User: What is the target, and where does the binder sit?

Model: It is bacterial D-ribose pyranase. A 65-residue minibinder covers a partly hydrophobic patch of strands, flanked by loops and charged helices. Every structure and binding outcome discussed here is computed, not measured.

User: The target sequence is MGASAQSAPSAHSAWQEKLRTALPLLGHRNWIVIADSAYPLQTAPGIETIYVDGDQLEVTKAVLAELAKAKHVRPVIFTDAELKFVPEKNAPGVTEYRAGLEKVLAQRAVQALPHEQIIGRLDEAGKTFKVLLFKTKLTVPYTSVFLQLDCGYWSAEAEKELRDVMRK

The starting binder, our first baseline, is QTERERLSDLAYDAYYEWIRLQREQNDTDFASKEERKAFQKIVTAAFDRYMDLAEQGGFDYPYFQ

Modelled complex:
Amino acid sequence: MGASAQSAPSAHSAWQEKLRTALPLLGHRNWIVIADSAYPLQTAPGIETIYVDGDQLEVTKAVLAELAKAKHVRPVIFTDAELKFVPEKNAPGVTEYRAGLEKVLAQRAVQALPHEQIIGRLDEAGKTFKVLLFKTKLTVPYTSVFLQLDCGYWSAEAEKELRDVMRK
Amino acid sequence: QTERERLSDLAYDAYYEWIRLQREQNDTDFASKEERKAFQKIVTAAFDRYMDLAEQGGFDYPYFQ
């Protein structure tokens, strides 16, 4: 009886620990994505896909909670434009998912883009910059949440003023 | 100034306006769902203008390229 089993850390799942250790390294131009089970496994070198045995809306809520604590980044939120048009009869559970997602996103600004356009943006970003993707078991299409990270301590107004001065 | 340079300047201005409005929404505690939805429409319109200008100029990310 020589073998020992390494116990898992008591209070945290592997994906939550990954998020906690990765987040200090992420910055503007990086992405965090929460994706349904059919989301493609992209091969761009910066795209890191982590399987999550957990509910997609709970994962999204937890990721947004961690981002809210961070001082160095803040998210710009995108969703698939297709989602609001998916009929329940063709994707059981989508009506409940849309309601739950609205609740999780609360008052935050959200932009919708066609799925293929967002995937293309991630492929391009992933050529050079990290994309951290949490892939869940969800089997409802067009349900992914895309969090583009922006600098948390530099305003859009400050950036514009800087650029205007540099152009003069 | 070339047409590409003009479109680039317009796209950057539109991008800044969208991000400003997006952040304003995120930092606002709206009194009603109706007020939040009305503001979201303004933010989306700003995003759509940025996207339209970026497409016209062939730009993907005027700030973070």
């Amino acid at each position: 009886m020589g073998a020992s089993a390494q116990s898992a850390p008591s209070a945290h799942s592997a994906w939550q620990e990954k998020l906690r250790t990765a987040l200090p390294l992420l910055g503007h131009r990086n992405w965090i994505v929460i994706a349904d089970s059919a989301y493609p496994l992209q091969t761009a070198p910066g795209i890191e896909t982590i399987y999550v045995d957990g509910d997609q809306l709970e994962v999204t809520k937890a990721v947004l909670a961690e981002l809210a604590k961070a001082k160095h980044v803040r998210p710009v939120i995108f969703t698939d434009a297709e989602l609001k048009f998916v009929p329940e009869k063709n994707a059981p559970g989508v009506t409940e998912y849309r309601a739950g997602l609205e609740k999780v996103l609360a008052q935050r600004a959200v932009q919708a883009l066609p799925h293929e356009q967002i995937i293309g943006r991630l492929d391009e970003a992933g050529k050079t910059f990290k994309v951290l993707l949490f892939k869940t078991k969800l089997t409802v299409p067009y349900t992914s949440v895309f969090l583009q990270l922006d600098c948390g301590y530099w305003s859009a107004e400050a950036e514009k003023e800087l650029r205007d001065v540099m152009r003069k | 100034q070339t047409e590409r340079e003009r479109l680039s300047d317009l796209a950057y201005d539109a991008y800044y306006e969208w991000i400003r409005l997006q952040r304003e929404q995120n930092d606002t505690d709206f009194a009603s769902k109706e007020e939040r939805k009305a503001f979201q429409k303004i933010v989306t319109a700003a995003f759509d203008r940025y996207m339209d200008l970026a497409e016209q100029g062939g730009f993907d990310y005027p700030y973070f390229q």

What do the binder mutations Q25F and T44Q do?

Model: Gln25 hydrogen-bonds to the target's Gln107 backbone, while Thr44 grazes its Val110 and Gln111. The pair is predicted to impair binding. Gln44 gains a hydrogen bond to target Ala112, but Phe25 only rests against Arg108 and Ala109. Losing glutamine's hydrogen bond may be the cost.

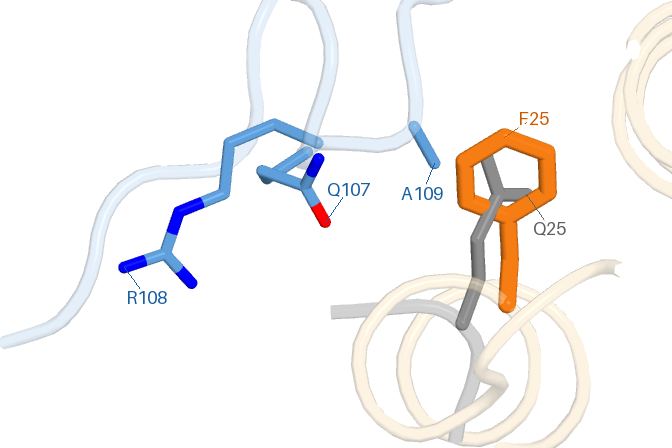
Q25F, with the old side chain gray, the new one orange, and target Gln107, Arg108 and Ala109 blue. Here and below, any dashes link polar atoms that lie close in one sampled model; some don't hold up in repeat predictions, and the text doesn't count them.

User: What about D13Y, R23K and Q25M?

Model: Asp13 has no stable partner, and Gln25 bonds to target Gln107. Arg23 forms a salt bridge with target Asp150 and bonds to the Cys151 and Trp154 backbones. Predicted affinity is much lower. Tyr13 meets target Lys160, but Met25 loses the hydrogen bond and Lys23 holds nothing, probably because lysine cannot reproduce arginine's spread of hydrogen-bond donors.

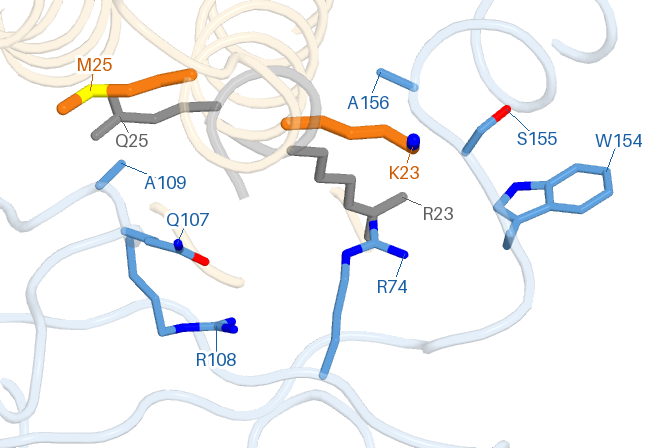
R23K and Q25M with target Arg74, Gln107, Ala109 and Trp154.

User: And M51E with P62L?

Model: Met51, in the second helix, lies against target Arg121; Pro62, in the tail, has no lasting contact. This mutant is a better predicted binder and becomes the baseline. Glu51 forms a salt bridge with Arg121, while Leu62 contacts target Glu124 and Ala125 and bonds through its backbone to Arg29. Charge pairing and a better-seated tail could both contribute.

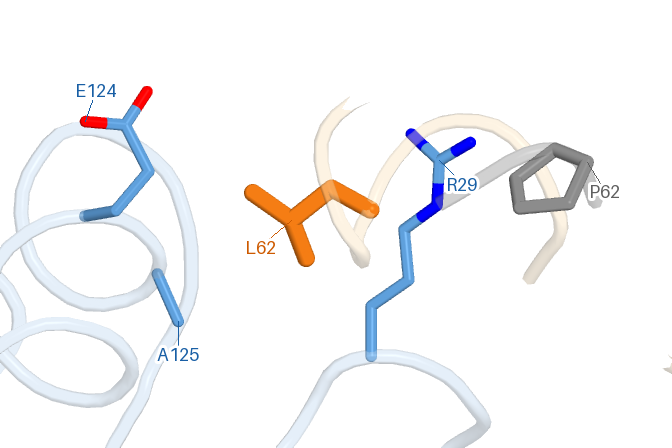
P62L with target Arg29, Glu124 and Ala125, the old binder overlaid on the new pose.

User: How do Q25R, F30L and Y61H fare?

Model: Gln25 and Phe30 hold the target's Gln107 loop, and Tyr61 lies against its Trp31, Arg121 and Glu124. Predicted binding is reduced. Arg25 still bonds to the loop, but Leu30 and His61 largely disengage, and binder Arg36 loses its salt bridge to target Glu102. A looser grip around the loop may be responsible.

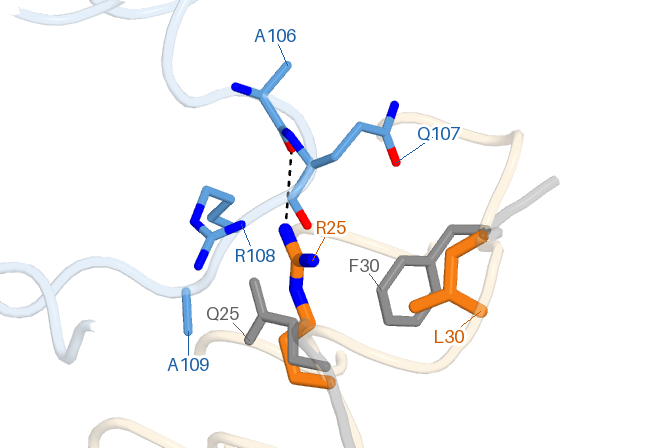
Q25R and F30L beside target Ala106 through Ala109.

User: What happens with D9E and I19M?

Model: In the first helix, Asp9 pairs with target Arg167, and Ile19 brushes target Val76 and Asp150. Predicted binding is essentially unchanged, so the baseline stays. Met19 fits more closely against both neighbours, while Glu9 loses the salt bridge. The effects may cancel, or both may be small.

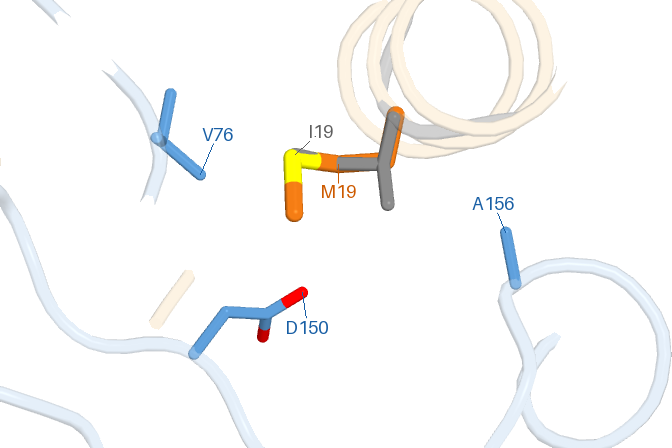
I19M with target Val76, Asp150 and Ala156.

User: And K33E with Y61D?

Model: Lys33 pairs with target Glu102, and Tyr61 covers target Trp31, Arg121 and Glu124. The mutant is comparable by the score and is not kept. Glu33 now faces a like charge and Asp61 makes little contact, so the contacts do not explain this tolerance.

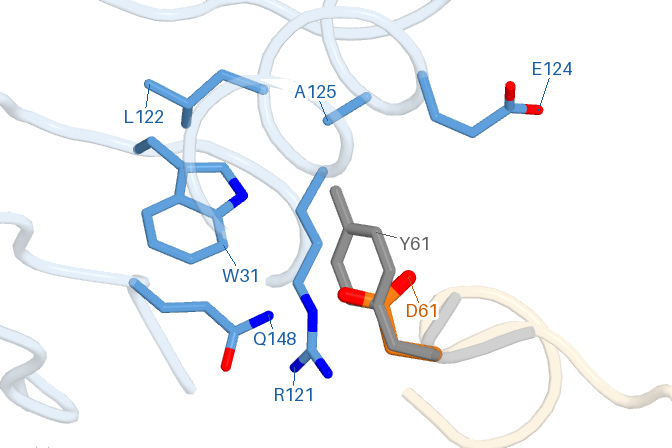
Y61D with target Trp31, Arg121, Glu124 and Gln148.

User: What do D9E, Q40Y and L62F do?

Model: Asp9 pairs with target Arg167, Gln40 bonds to the target's Val110 backbone, and Leu62 sits on its Glu124 and Ala125. This is a far poorer predicted binder. Tyr40 keeps the bond, Glu9 loses the bridge, and Phe62 moves to target Trp31, Arg121 and Gln148. Binder Phe30 also releases Gln107, suggesting that the added bulk disturbs the wider fit.

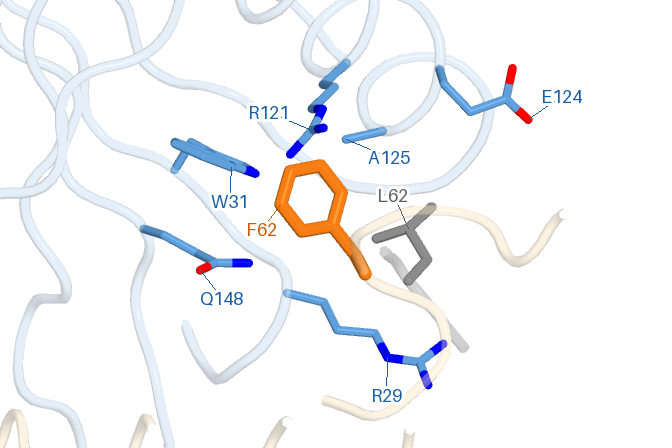
L62F with target Trp31, Arg121, Glu124, Ala125 and Gln148.

User: How about R23Q and N26E?

Model: Arg23 holds target Asp150, Cys151 and Trp154, and Asn26 bonds to the target's Ala109 backbone. Predicted affinity is lower. Glu26 keeps that bond, but binder Gln25 and Phe30 lose theirs to Gln107. The shorter, neutral Gln23 gives up arginine's network, so either mutation could be at fault.

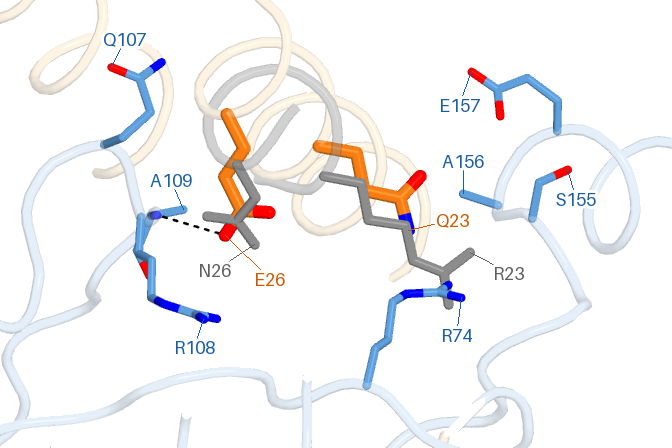
R23Q and N26E with target Arg74, Gln107, Arg108 and Ala109.

User: And R23E with Y61D?

Model: Arg23 pairs with target Asp150, and Tyr61 leans on target Arg121 and its neighbours. The mutant is inferior by the score. Asp61 forms a salt bridge with Arg121, while Glu23 turns to target Ser155 and Ala156. Since Y61D is tolerated alongside K33E, reversing the charge near Asp150 is the likelier cause.

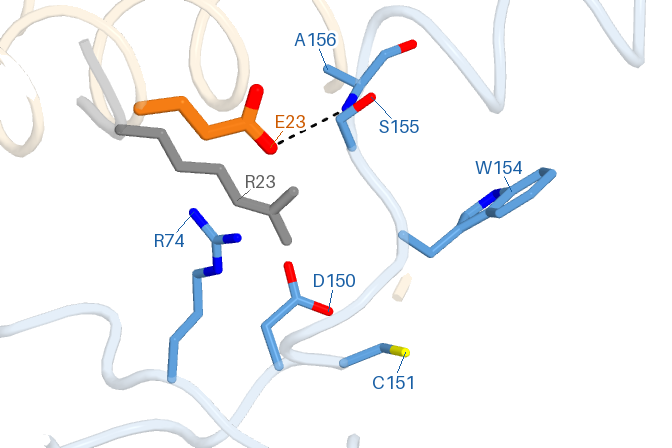
R23E with target Arg74, Asp150, Ser155 and Ala156.

User: What about Y12K and I19G?

Model: Tyr12 rests on target Arg163, and Ile19 lightly touches target Val76 and Asp150. These mutations are predicted to impair binding. Lys12 sits near the target's positive Arg167, Gly19 makes no contact, and binder Arg23 loses its polar network. Repulsion and glycine's tendency to loosen helices are both plausible reasons.

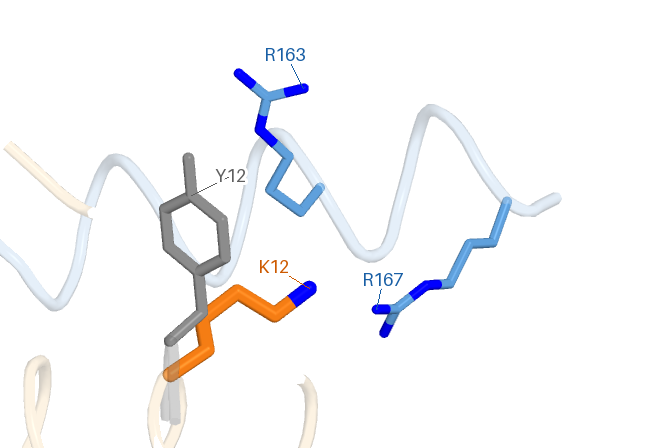
Y12K with target Arg163 and Arg167.

User: What follows from Y12L, R23Y and R36N?

Model: Tyr12, Arg23 and Arg36 engage target Arg163, Asp150 and Glu102, respectively. Predicted binding is sharply reduced. None of the replacements finds a stable partner, and the binder shifts on the target, probably because several widely spaced anchors go at once.

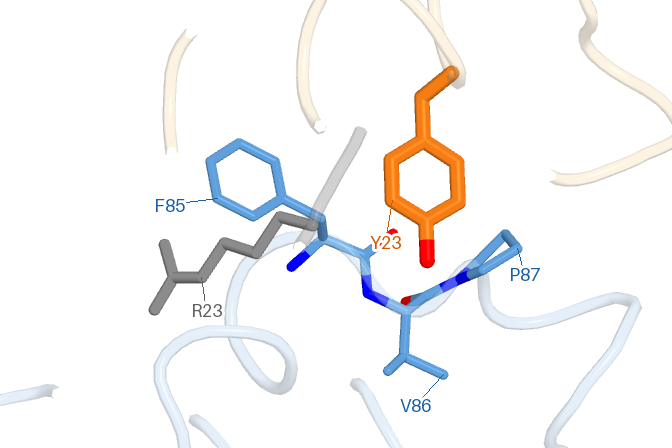
R23Y with target Phe85, Val86 and Pro87, the old binder overlaid on the new pose.

User: And D9G, E51D and L62I?

Model: Asp9 and Glu51 pair with target Arg167 and Arg121, while Leu62 contacts target Arg29, Glu124 and Ala125. Predicted affinity is much lower. Asp51 keeps its salt bridge, Gly9 cannot, and Ile62 trades Arg29 and Glu124 for target Phe129. Glycine in the helix or isoleucine's branching near the backbone may spoil the fit.

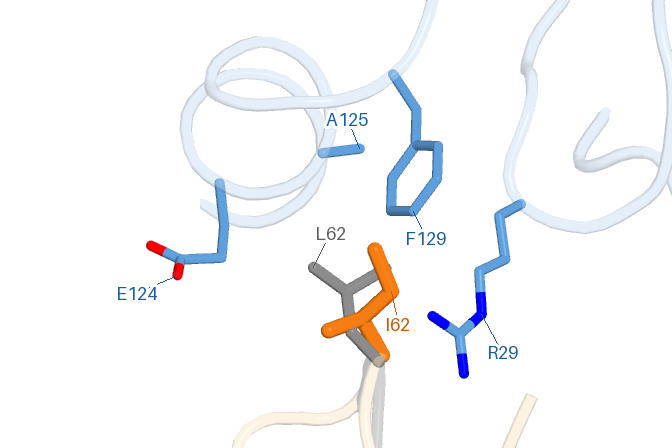
L62I with target Arg29, Glu124, Ala125 and Phe129.

User: How do Y61W and L62H fare?

Model: Tyr61 and Leu62 seat the tail against target Arg29, Trp31 and the Arg121 helix. Predicted binding is about the same, and the baseline stands. Trp61 contacts target Trp31, Phe78 and Arg121. His62 makes only glancing contact, but binder Tyr63 takes over the backbone bond to Arg29, which may compensate.

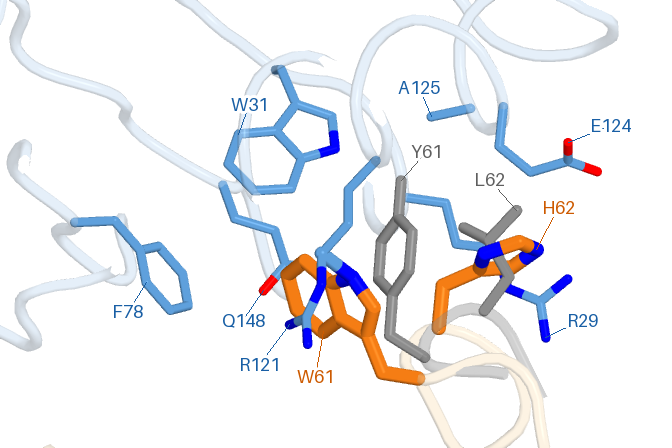
Y61W and L62H with target Arg29, Trp31, Phe78 and Arg121.

User: What about W18Y, Q25I and R36H?

Model: Trp18 covers target Val76 and Phe78, Gln25 bonds to the target's Gln107 and Arg108 backbones, and Arg36 pairs with its Glu102. The mutant is far inferior by the score. Tyr18 contacts target Gln111 instead, Ile25 loses both bonds, and His36 swaps the salt bridge for backbone bonds to the loop. Any of these losses could matter.

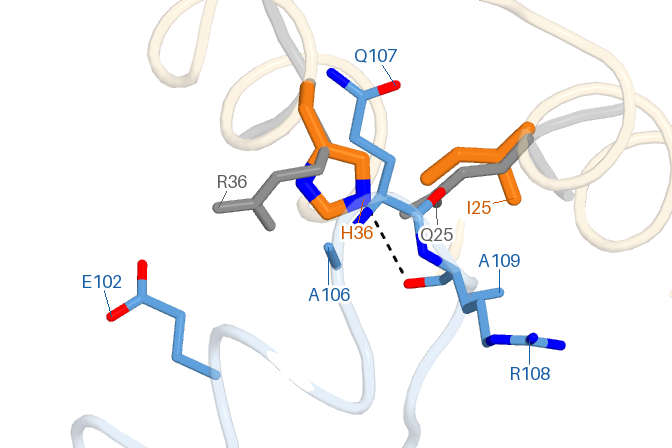
R36H and Q25I with target Glu102, Gln107, Arg108 and Ala109.

User: And I19M, K41A and D60S?

Model: Ile19 skims target Val76 and Asp150, Lys41 has no regular partner, and Asp60 lies near the target's like-charged Glu124. The combination is predicted to improve binding and becomes the baseline. Met19 settles against Val76 and Asp150, Ala41 remains out of contact, and Ser60 hydrogen-bonds to Glu124. Replacing repulsion with a hydrogen bond plausibly helps, though no single mutation can be credited.

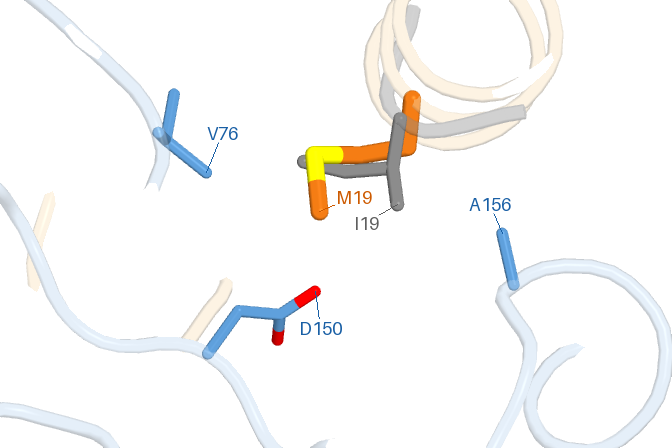
I19M with target Val76, Asp150 and Ala156.

User: What do D13E and F47E do?

Model: Asp13 now pairs with target Lys160, and Phe47, in the second helix, nestles against target Phe78, Gln111 and Leu113. This is a much poorer predicted binder. It cannot be placed reliably, so its contacts are unknown. Putting a charge on a largely hydrophobic patch is probably more damaging than lengthening an acid.

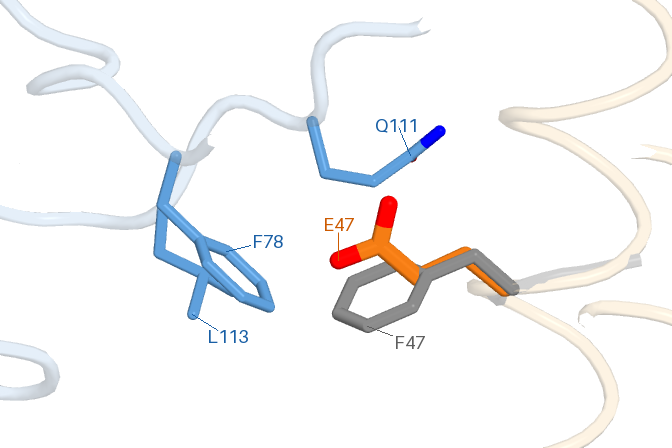
F47E with target Phe78, Gln111 and Leu113, the mutant overlaid on the earlier design's pose.

User: Which design is best overall?

Model: The one carrying I19M, K41A, M51E, D60S and P62L is a far better predicted binder than the start, with a confidently modelled interface. Its sequence is QTERERLSDLAYDAYYEWMRLQREQNDTDFASKEERKAFQAIVTAAFDRYEDLAEQGGFSYLYFQ

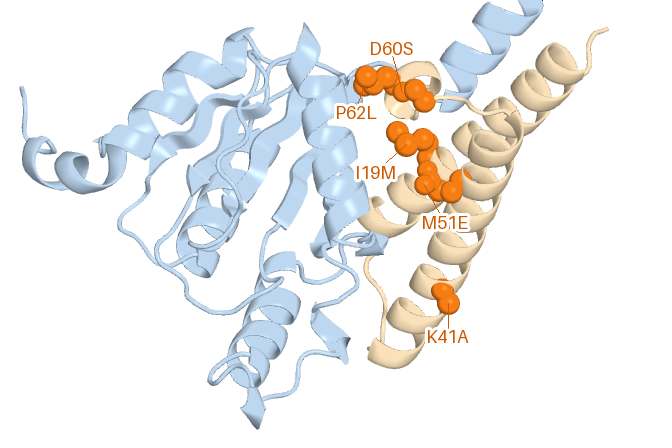
The final complex, with the target pale blue, the binder pale orange and the mutated side chains as orange spheres.

User: What does this target want from a binder?

Model: The predictions favor aromatic Trp18 and Phe47 over the strands around target Phe78, with Met19 packed nearby. Around them, they favor complementary charges: binder Arg23 for target Asp150, Arg36 for Glu102, and Glu51 for Arg121. The target's Gln107 to Val110 loop offers backbone hydrogen bonds, which suit the binder's amides Gln25, Asn26 and Gln40, with Phe30 alongside. In the tail, the favored arrangement puts small, neutral Ser60 and hydrophobic Leu62 by target Glu124, while position 61 is more forgiving.

The predictions disfavor replacing Arg23 or Gln25, a charge at position 47, glycine in the first helix, and phenylalanine or isoleucine at position 62. Because every mutant combines mutations, each of these preferences remains an inference.